Target, a bacterial HTH hxlR-type domain-containing protein: MDVRVSETTQSPTASPSPPDCTQNSDACAVIRSILARTTDKWSILIVKSLGRGPHRFSELRRAIDGISQRMLTLTLRNLERDGLVLRTVTPTTPPRVDYELTMLGESLWTLTEAFGQWALSNRPEIEAARARFDARLDANT

Starting design, a 63-residue minibinder: SGLMRLALALLAIVAKTPNGQRDLRPAMRRIARQARAATNPEQKRQLREILRDLREIYRAGGQ

Structure prediction before any mutation:
Amino acid sequence: MDVRVSETTQSPTASPSPPDCTQNSDACAVIRSILARTTDKWSILIVKSLGRGPHRFSELRRAIDGISQRMLTLTLRNLERDGLVLRTVTPTTPPRVDYELTMLGESLWTLTEAFGQWALSNRPEIEAARARFDARLDANT
Amino acid sequence: SGLMRLALALLAIVAKTPNGQRDLRPAMRRIARQARAATNPEQKRQLREILRDLREIYRAGGQ
Repeated sequence: MDVRVSETTQSPTASPSPPDCTQNSDACAVIRSILARTTDKWSILIVKSLGRGPHRFSELRRAIDGISQRMLTLTLRNLERDGLVLRTVTPTTPPRVDYELTMLGESLWTLTEAFGQWALSNRPEIEAARARFDARLDANT
Repeated sequence: SGLMRLALALLAIVAKTPNGQRDLRPAMRRIARQARAATNPEQKRQLREILRDLREIYRAGGQ
């Protein structure tokens, strides 16, 4: 067996990027891949969606592919508890419920946007590195 | 607050990349504006702490 691990120069680029967000979908995919093994991935994606303005529950669920109703409910409750999201009920018939970022939530969105811009700037290099790594893996199997 | 620490940790990674400081400057300016605009003292303090942490990340990336 010839294990030349010292010749591995790839960056620790993660899994394929599922594009689920409307704005900056490539940045969303990078965020998802970094957070793939944490419960906080849904929180970041919700914050990114709300950065575009207030949303109703059903609008958030559609904007974030793959999120279950139960997970969205739990995550919104946690974001509200942390002071990042404001839930507003308008007493119409039926009642209208909207979610929006607080000022602290907007600061978090600002940080996620900076990360998203980095991801967009580096997407070609990341994709090229993945392609070279995958080609070497296939050649060795 | 855990989520904010996670976001800052992600930006620490960004800061170490070739374009990282350029990509961080707009966020630093926006956080500074948010801190100046905040009228709630606790909110203002939290934003100032975020800005301080972000400035440290920025400086470390330029070293």

The site lay mainly along the target helix running from M103 to W118, with I34, D40 and I44 nearby. Binder helix 1 covered a hydrophobic strip formed by target L108, L111, F115 and W118. Helix 2 met the polar target residues S107 and T110, and helix 3 rested on target M103 and L104. All structures and outcomes here were computed, with no measured affinities behind them. Each variant was built on and compared with the best design up to that point, called the reference.

## Variant 1: L11→M

Binder L11, in helix 1, lay against target L111, A114 and F115. With the swap L11→M, predicted affinity increased, and this variant became the reference. M11 kept target L111 and F115 but left A114, while binder S1 reached target D82 and binder L54 reached target L111. The flexible, unbranched methionine may have let the surrounding helices settle more closely.

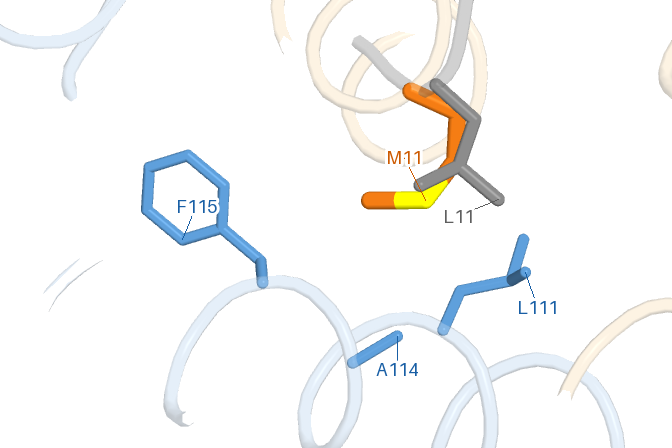
L11→M beside target L111, A114 and F115, with the old side chain gray, the new one orange and target residues blue. In every panel, a dashed line is a polar contact in that particular model; the text counts only contacts that most of the models share.

## Variant 2: S1→A and L3→A

Binder S1 touched target D82, and binder L3 sat against target S43, I44 and L108. Making both alanine left predicted affinity about the same, and the reference was kept. The alanines only grazed the target, while binder L6 picked up target D40. The original side chains apparently contributed little, or the new contact compensated.

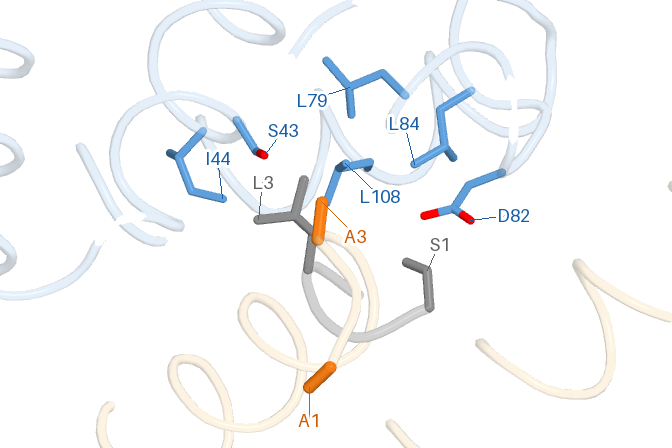
L3→A and S1→A, with target S43, I44, D82 and L108.

## Variant 3: I13→V and A38→F

Binder I13 in helix 1 had only brushed target V30, as had the loop residue A38 with target M103. The pair of swaps was disfavored by the calculation. V13 now met target V3 and F38 lay on target M103, but binder V14 lost target F115. Peripheral contacts may have come at the cost of a central one, though neither swap was tested alone.

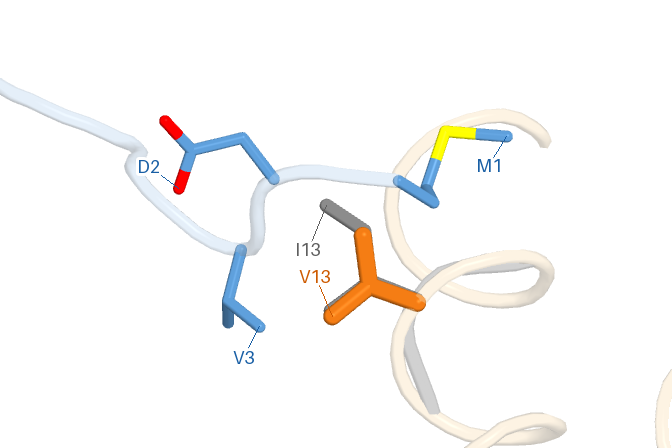
I13→V near target M1, D2 and V3, with the old binder laid onto the new pose.

## Variant 4: L10→P and K16→R

In helix 1, binder L10 rested on target F115, and K16 had no lasting target contact. This variant scored below the reference. P10 still touched target F115, R16 stayed free, and binder L6 and L47 gained target D40 and L104, respectively. The contacts did not explain the drop. Proline lacks a backbone amide hydrogen and may have destabilized the helix, although its effect was not isolated.

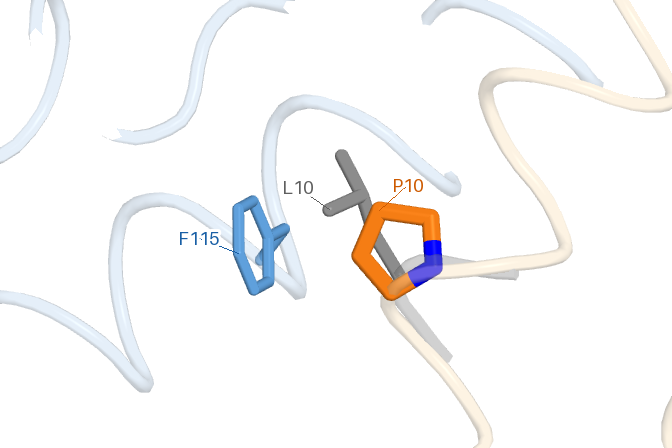
L10→P beside target F115, with the old binder laid onto the new pose.

## Variant 5: L10→W

Binder L10, next to target F115, was replaced with tryptophan. The variant scored about level with the reference and was not carried forward. W10 retained target F115 and extended to target I44 and T112. There seemed to be room for a large ring here, but the broader contact brought no predicted benefit.

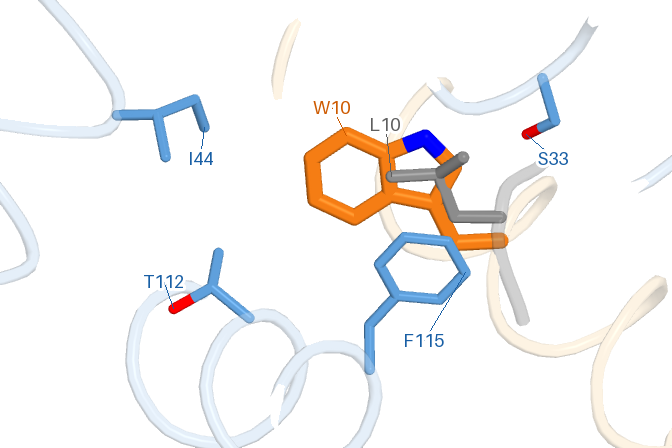
L10→W among target S33, I44, T112 and F115.

## Variant 6: A7→M and D23→I

Binder A7 in helix 1 touched target L111, while D23 in helix 2 skimmed target A114 and W118. Predicted affinity was higher with the two swaps, and both entered the reference. M7 reached target I44, L108, L111 and T112, and I23 settled against target A114, Q117 and W118. Binder L6 gained target D40, while binder V14 lost target F115. Filling space beyond the small alanine and removing a charge from a largely nonpolar patch could each have helped.

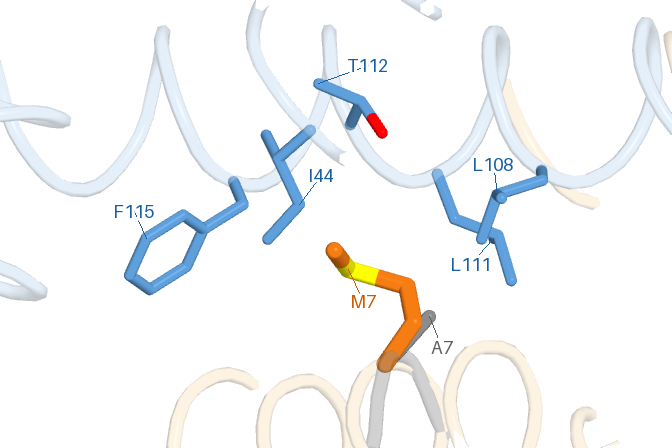
A7→M among target I44, L108, L111, T112 and F115, with the old binder laid onto the new pose.

## Variant 7: V14→F and A27→Y

Binder V14 lay against target W118, and A27 in helix 2 lightly touched target T110, L111 and A114. With aromatic rings at both positions, the design was far less likely to bind, by the model. No reliable placement of the binder emerged, so new contacts could not be assigned. Either ring, or both, may have crowded a closely fitting surface.

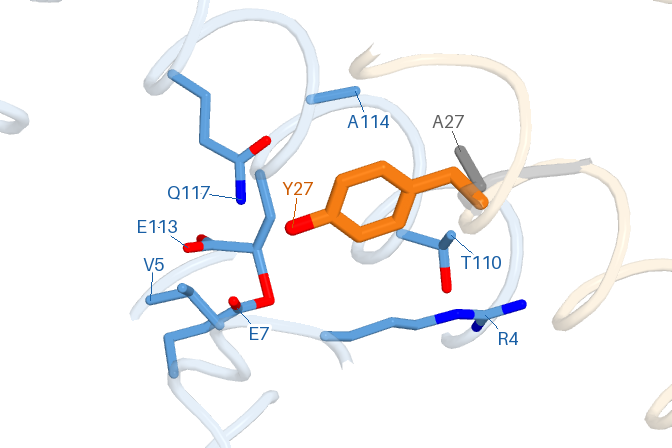
A27→Y near target T110, E113, A114 and Q117, with the variant laid onto the earlier design's pose.

## Variant 8: M7→W and L47→W

Binder M7 occupied the space among target I44, L108, L111 and T112, and L47 in helix 3 touched target M103. Predicted affinity decreased sharply, and the arrangement of the complex was uncertain. A space that accepted a flexible methionine might not fit a rigid indole, but W47 could also have been responsible.

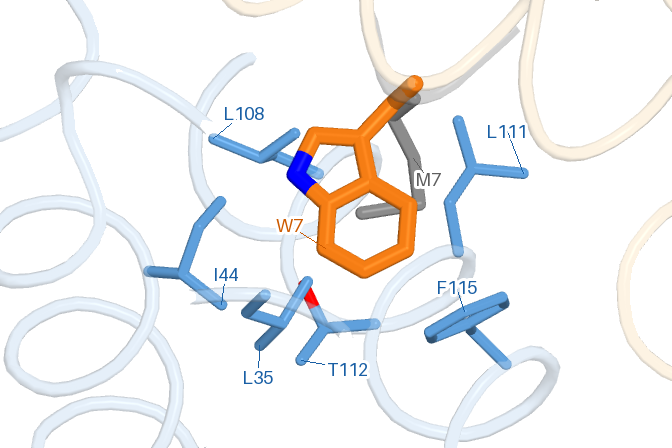
M7→W with target I44, L108, L111, T112 and F115.

## Variant 9: L54→Y

Binder L54 in helix 3 contacted target L111. This single swap was strongly disfavored by the calculation. Y54 still touched target L111, binder M7 and V14 gained target F115, and binder A38 gained target M103, so the contacts offered no explanation. Tyrosine's bulk or its hydroxyl may have been hard to accommodate where leucine had fitted.

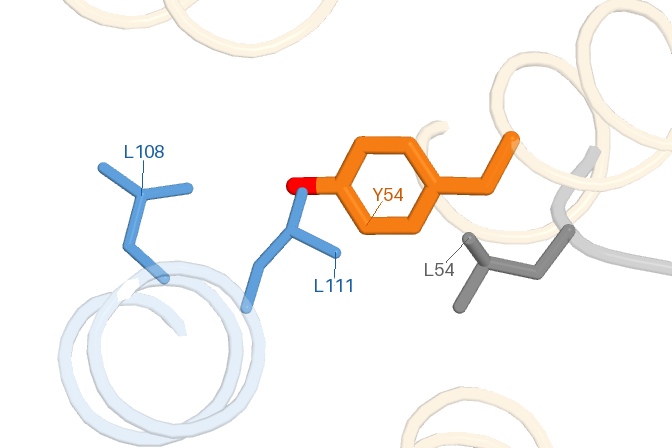
L54→Y beside target L108 and L111.

## Variant 10: R30→K and Q46→A

Binder R30 in helix 2 leaned on target T110, and Q46 in helix 3 on target L104. The variant scored above the reference and replaced it. K30 and A46 kept those partners. Binder Q43 gained hydrogen bonds to target T102 and the backbone of target G83, binder V14 regained target F115, and binder M7 lost target I44. Trimming residue 46 may have let nearby Q43 approach the target loops, though the lysine's share could not be separated.

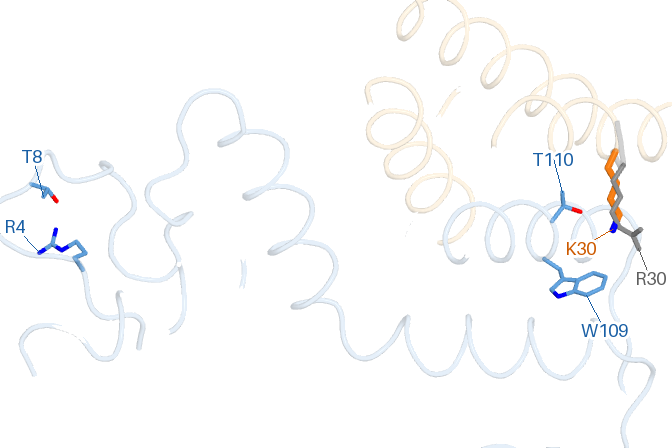
R30→K near target R4, T8, W109 and T110.

## Variant 11: K30→N

Binder K30, which rested on target T110, became asparagine. Predicted affinity was lower, so lysine stayed. N30 scarcely reached the threonine. Lysine and arginine both have long aliphatic stems, which suggested that this position needed reach, although loss of the positive charge may also have mattered.

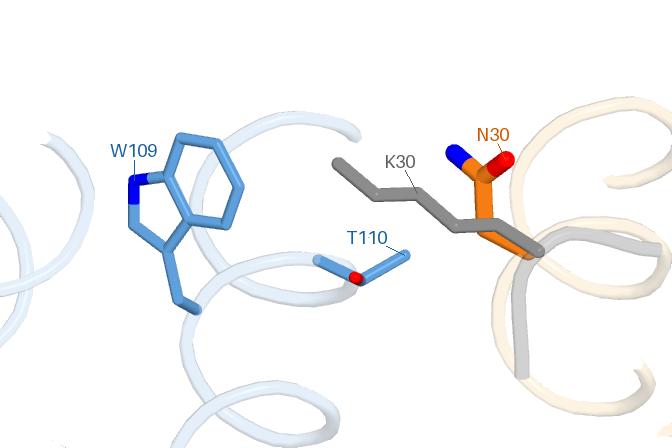
K30→N beside target W109 and T110.

## Variant 12: R22→E and L54→Q

Binder R22 in helix 2 had no persistent partner on the target, whereas L54 touched target L111. By the model, this variant was less likely to bind. Neither new residue held a target contact. Binder Q34 lost target S107 and its hydrogen bond to target T110, although binder M4 gained target L104. Polar glutamine was probably a poor substitute beside a target leucine, but the charge reversal at 22 could have contributed.

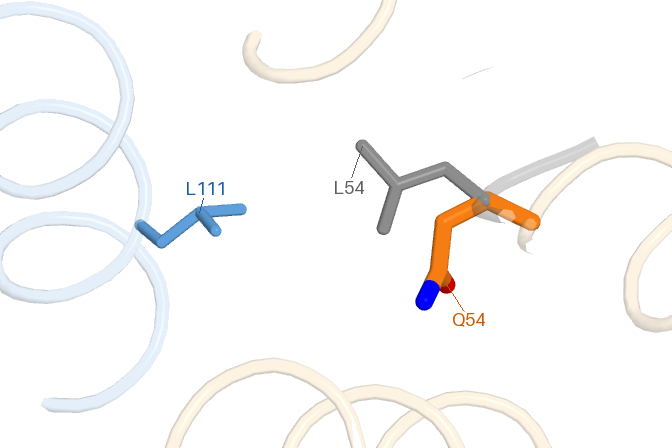
L54→Q near target L111.

## Variant 13: T17→S and L47→F

The binder loop residue T17 lay against target W118 and hydrogen-bonded to it, while L47 touched target M103 and L104. Predicted affinity decreased. S17 preserved both interactions, but F47 exchanged target L104 for S107. Binder L3, V14 and Q34 lost target I44, F115 and M103, respectively, and binder M7 regained target I44. These scattered changes suggested a shift of the binder, perhaps caused by the ring, which was not tested alone.

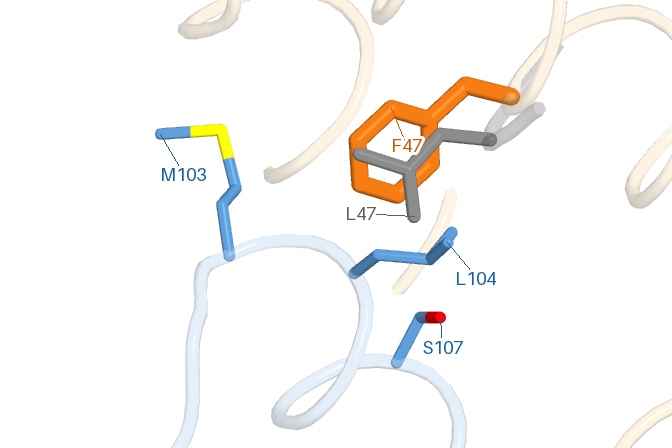
L47→F beside target M103, L104 and S107.

## Variant 14: M7→V and V14→Y

Binder M7 contacted target L108, L111 and T112, and binder V14 bridged target F115 and W118. The variant scored far below the reference. V7 no longer reached target T112, while Y14 added target A114. Binder T17 stopped packing against target W118, and binder Q34 lost target S107. Shorter reach at 7, crowding at 14, or both could account for the fall.

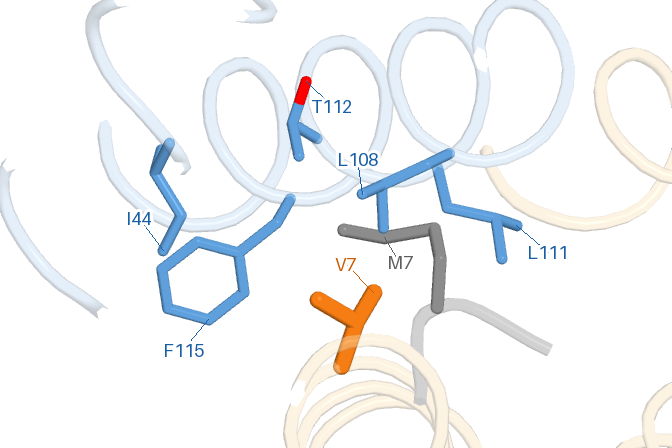
M7→V among target I44, L108, L111, T112 and F115.

## Variant 15: L10→M

Binder L10 now sat against target I34 and F115. The calculation neither favored nor disfavored methionine, and leucine was retained. M10 touched the same target residues. Together with the tryptophan variant, this suggested a position tolerant of differently shaped hydrophobic side chains.

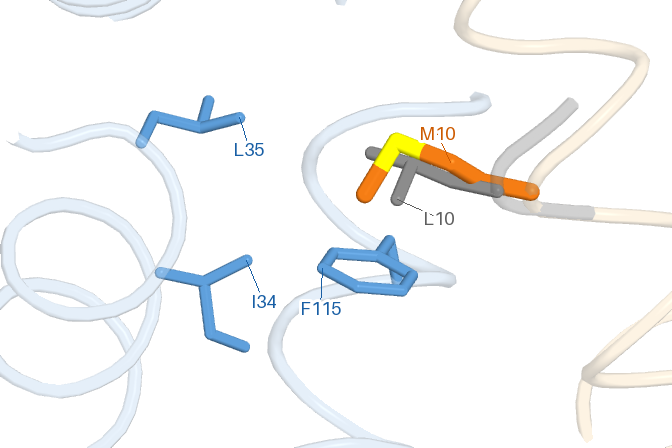
L10→M beside target I34, L35 and F115.

## Variant 16: N19→Q and I50→T

Binder N19 in helix 2 hydrogen-bonded to target S121, and I50 in helix 3 grazed target L104 and S107. Predicted affinity was essentially unchanged, so the reference stood. Q19 kept the hydrogen bond, and T50 brushed target L104. Binder M4 and I13 gained target L104 and W118, while binder T17, I31 and Q34 lost packing with target W118, T110 and S107, respectively. The preserved amide and the marginal role of residue 50 probably made the swaps tolerable.

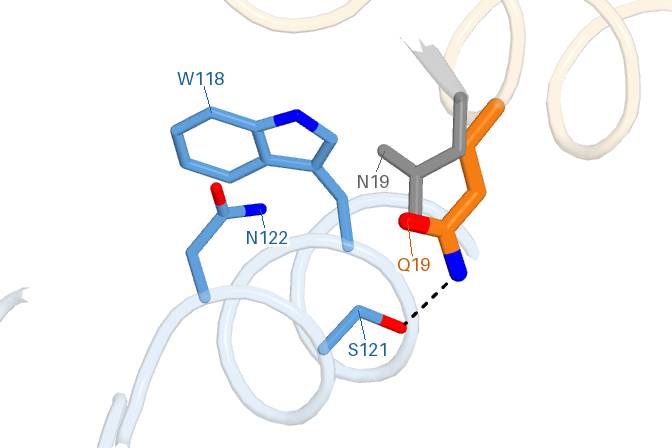
N19→Q near target W118, S121 and N122.

## The final design

The best design overall was variant 10: SGLMRLMLALMAIVAKTPNGQRILRPAMRKIARQARAATNPEQKRALREILRDLREIYRAGGQ

It carried L11→M, A7→M, D23→I, R30→K and Q46→A. Its predicted affinity was far higher than that of the start, and its interface was modelled with confidence.

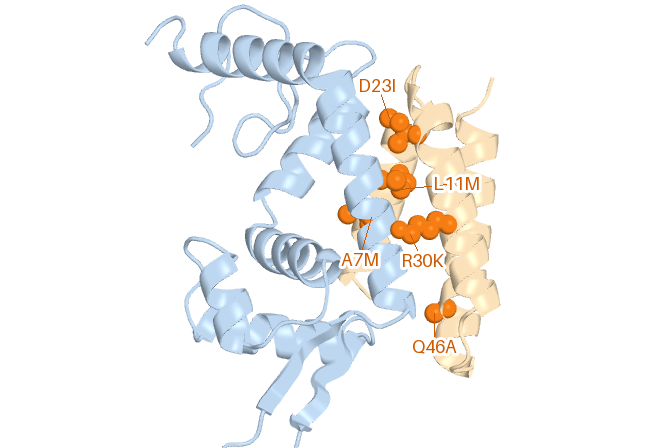
The final complex, with the target pale blue, the binder pale orange and side chains differing from the start as orange spheres.

## What the target wanted

The predictions favored aliphatic side chains along the target's hydrophobic strip: binder M7 and M11 around target L111, binder V14 against target F115 and W118, binder I23 by target A114 and W118, and binder L54 on target L111. Single swaps supported methionine over leucine at 11 and leucine over tyrosine at 54, while the other preferences rested on paired swaps. Binder position 10 accepted leucine, methionine or tryptophan.

Around that core, the predictions favored a long side chain such as lysine at binder position 30, reaching target T110, and binder A46 and L47 by target L104. Binder T17, N19, Q34 and Q43 supplied hydrogen bonds to target W118, S121, T110 and the region around T102, respectively.

The largest predicted losses all came in variants with new aromatic rings, at binder positions 7, 14, 27, 47 or 54, although only 54 was tested alone. The calculation also argued against asparagine at 30 and, less directly, against valine at 7, proline within helix 1 and a polar side chain at 54.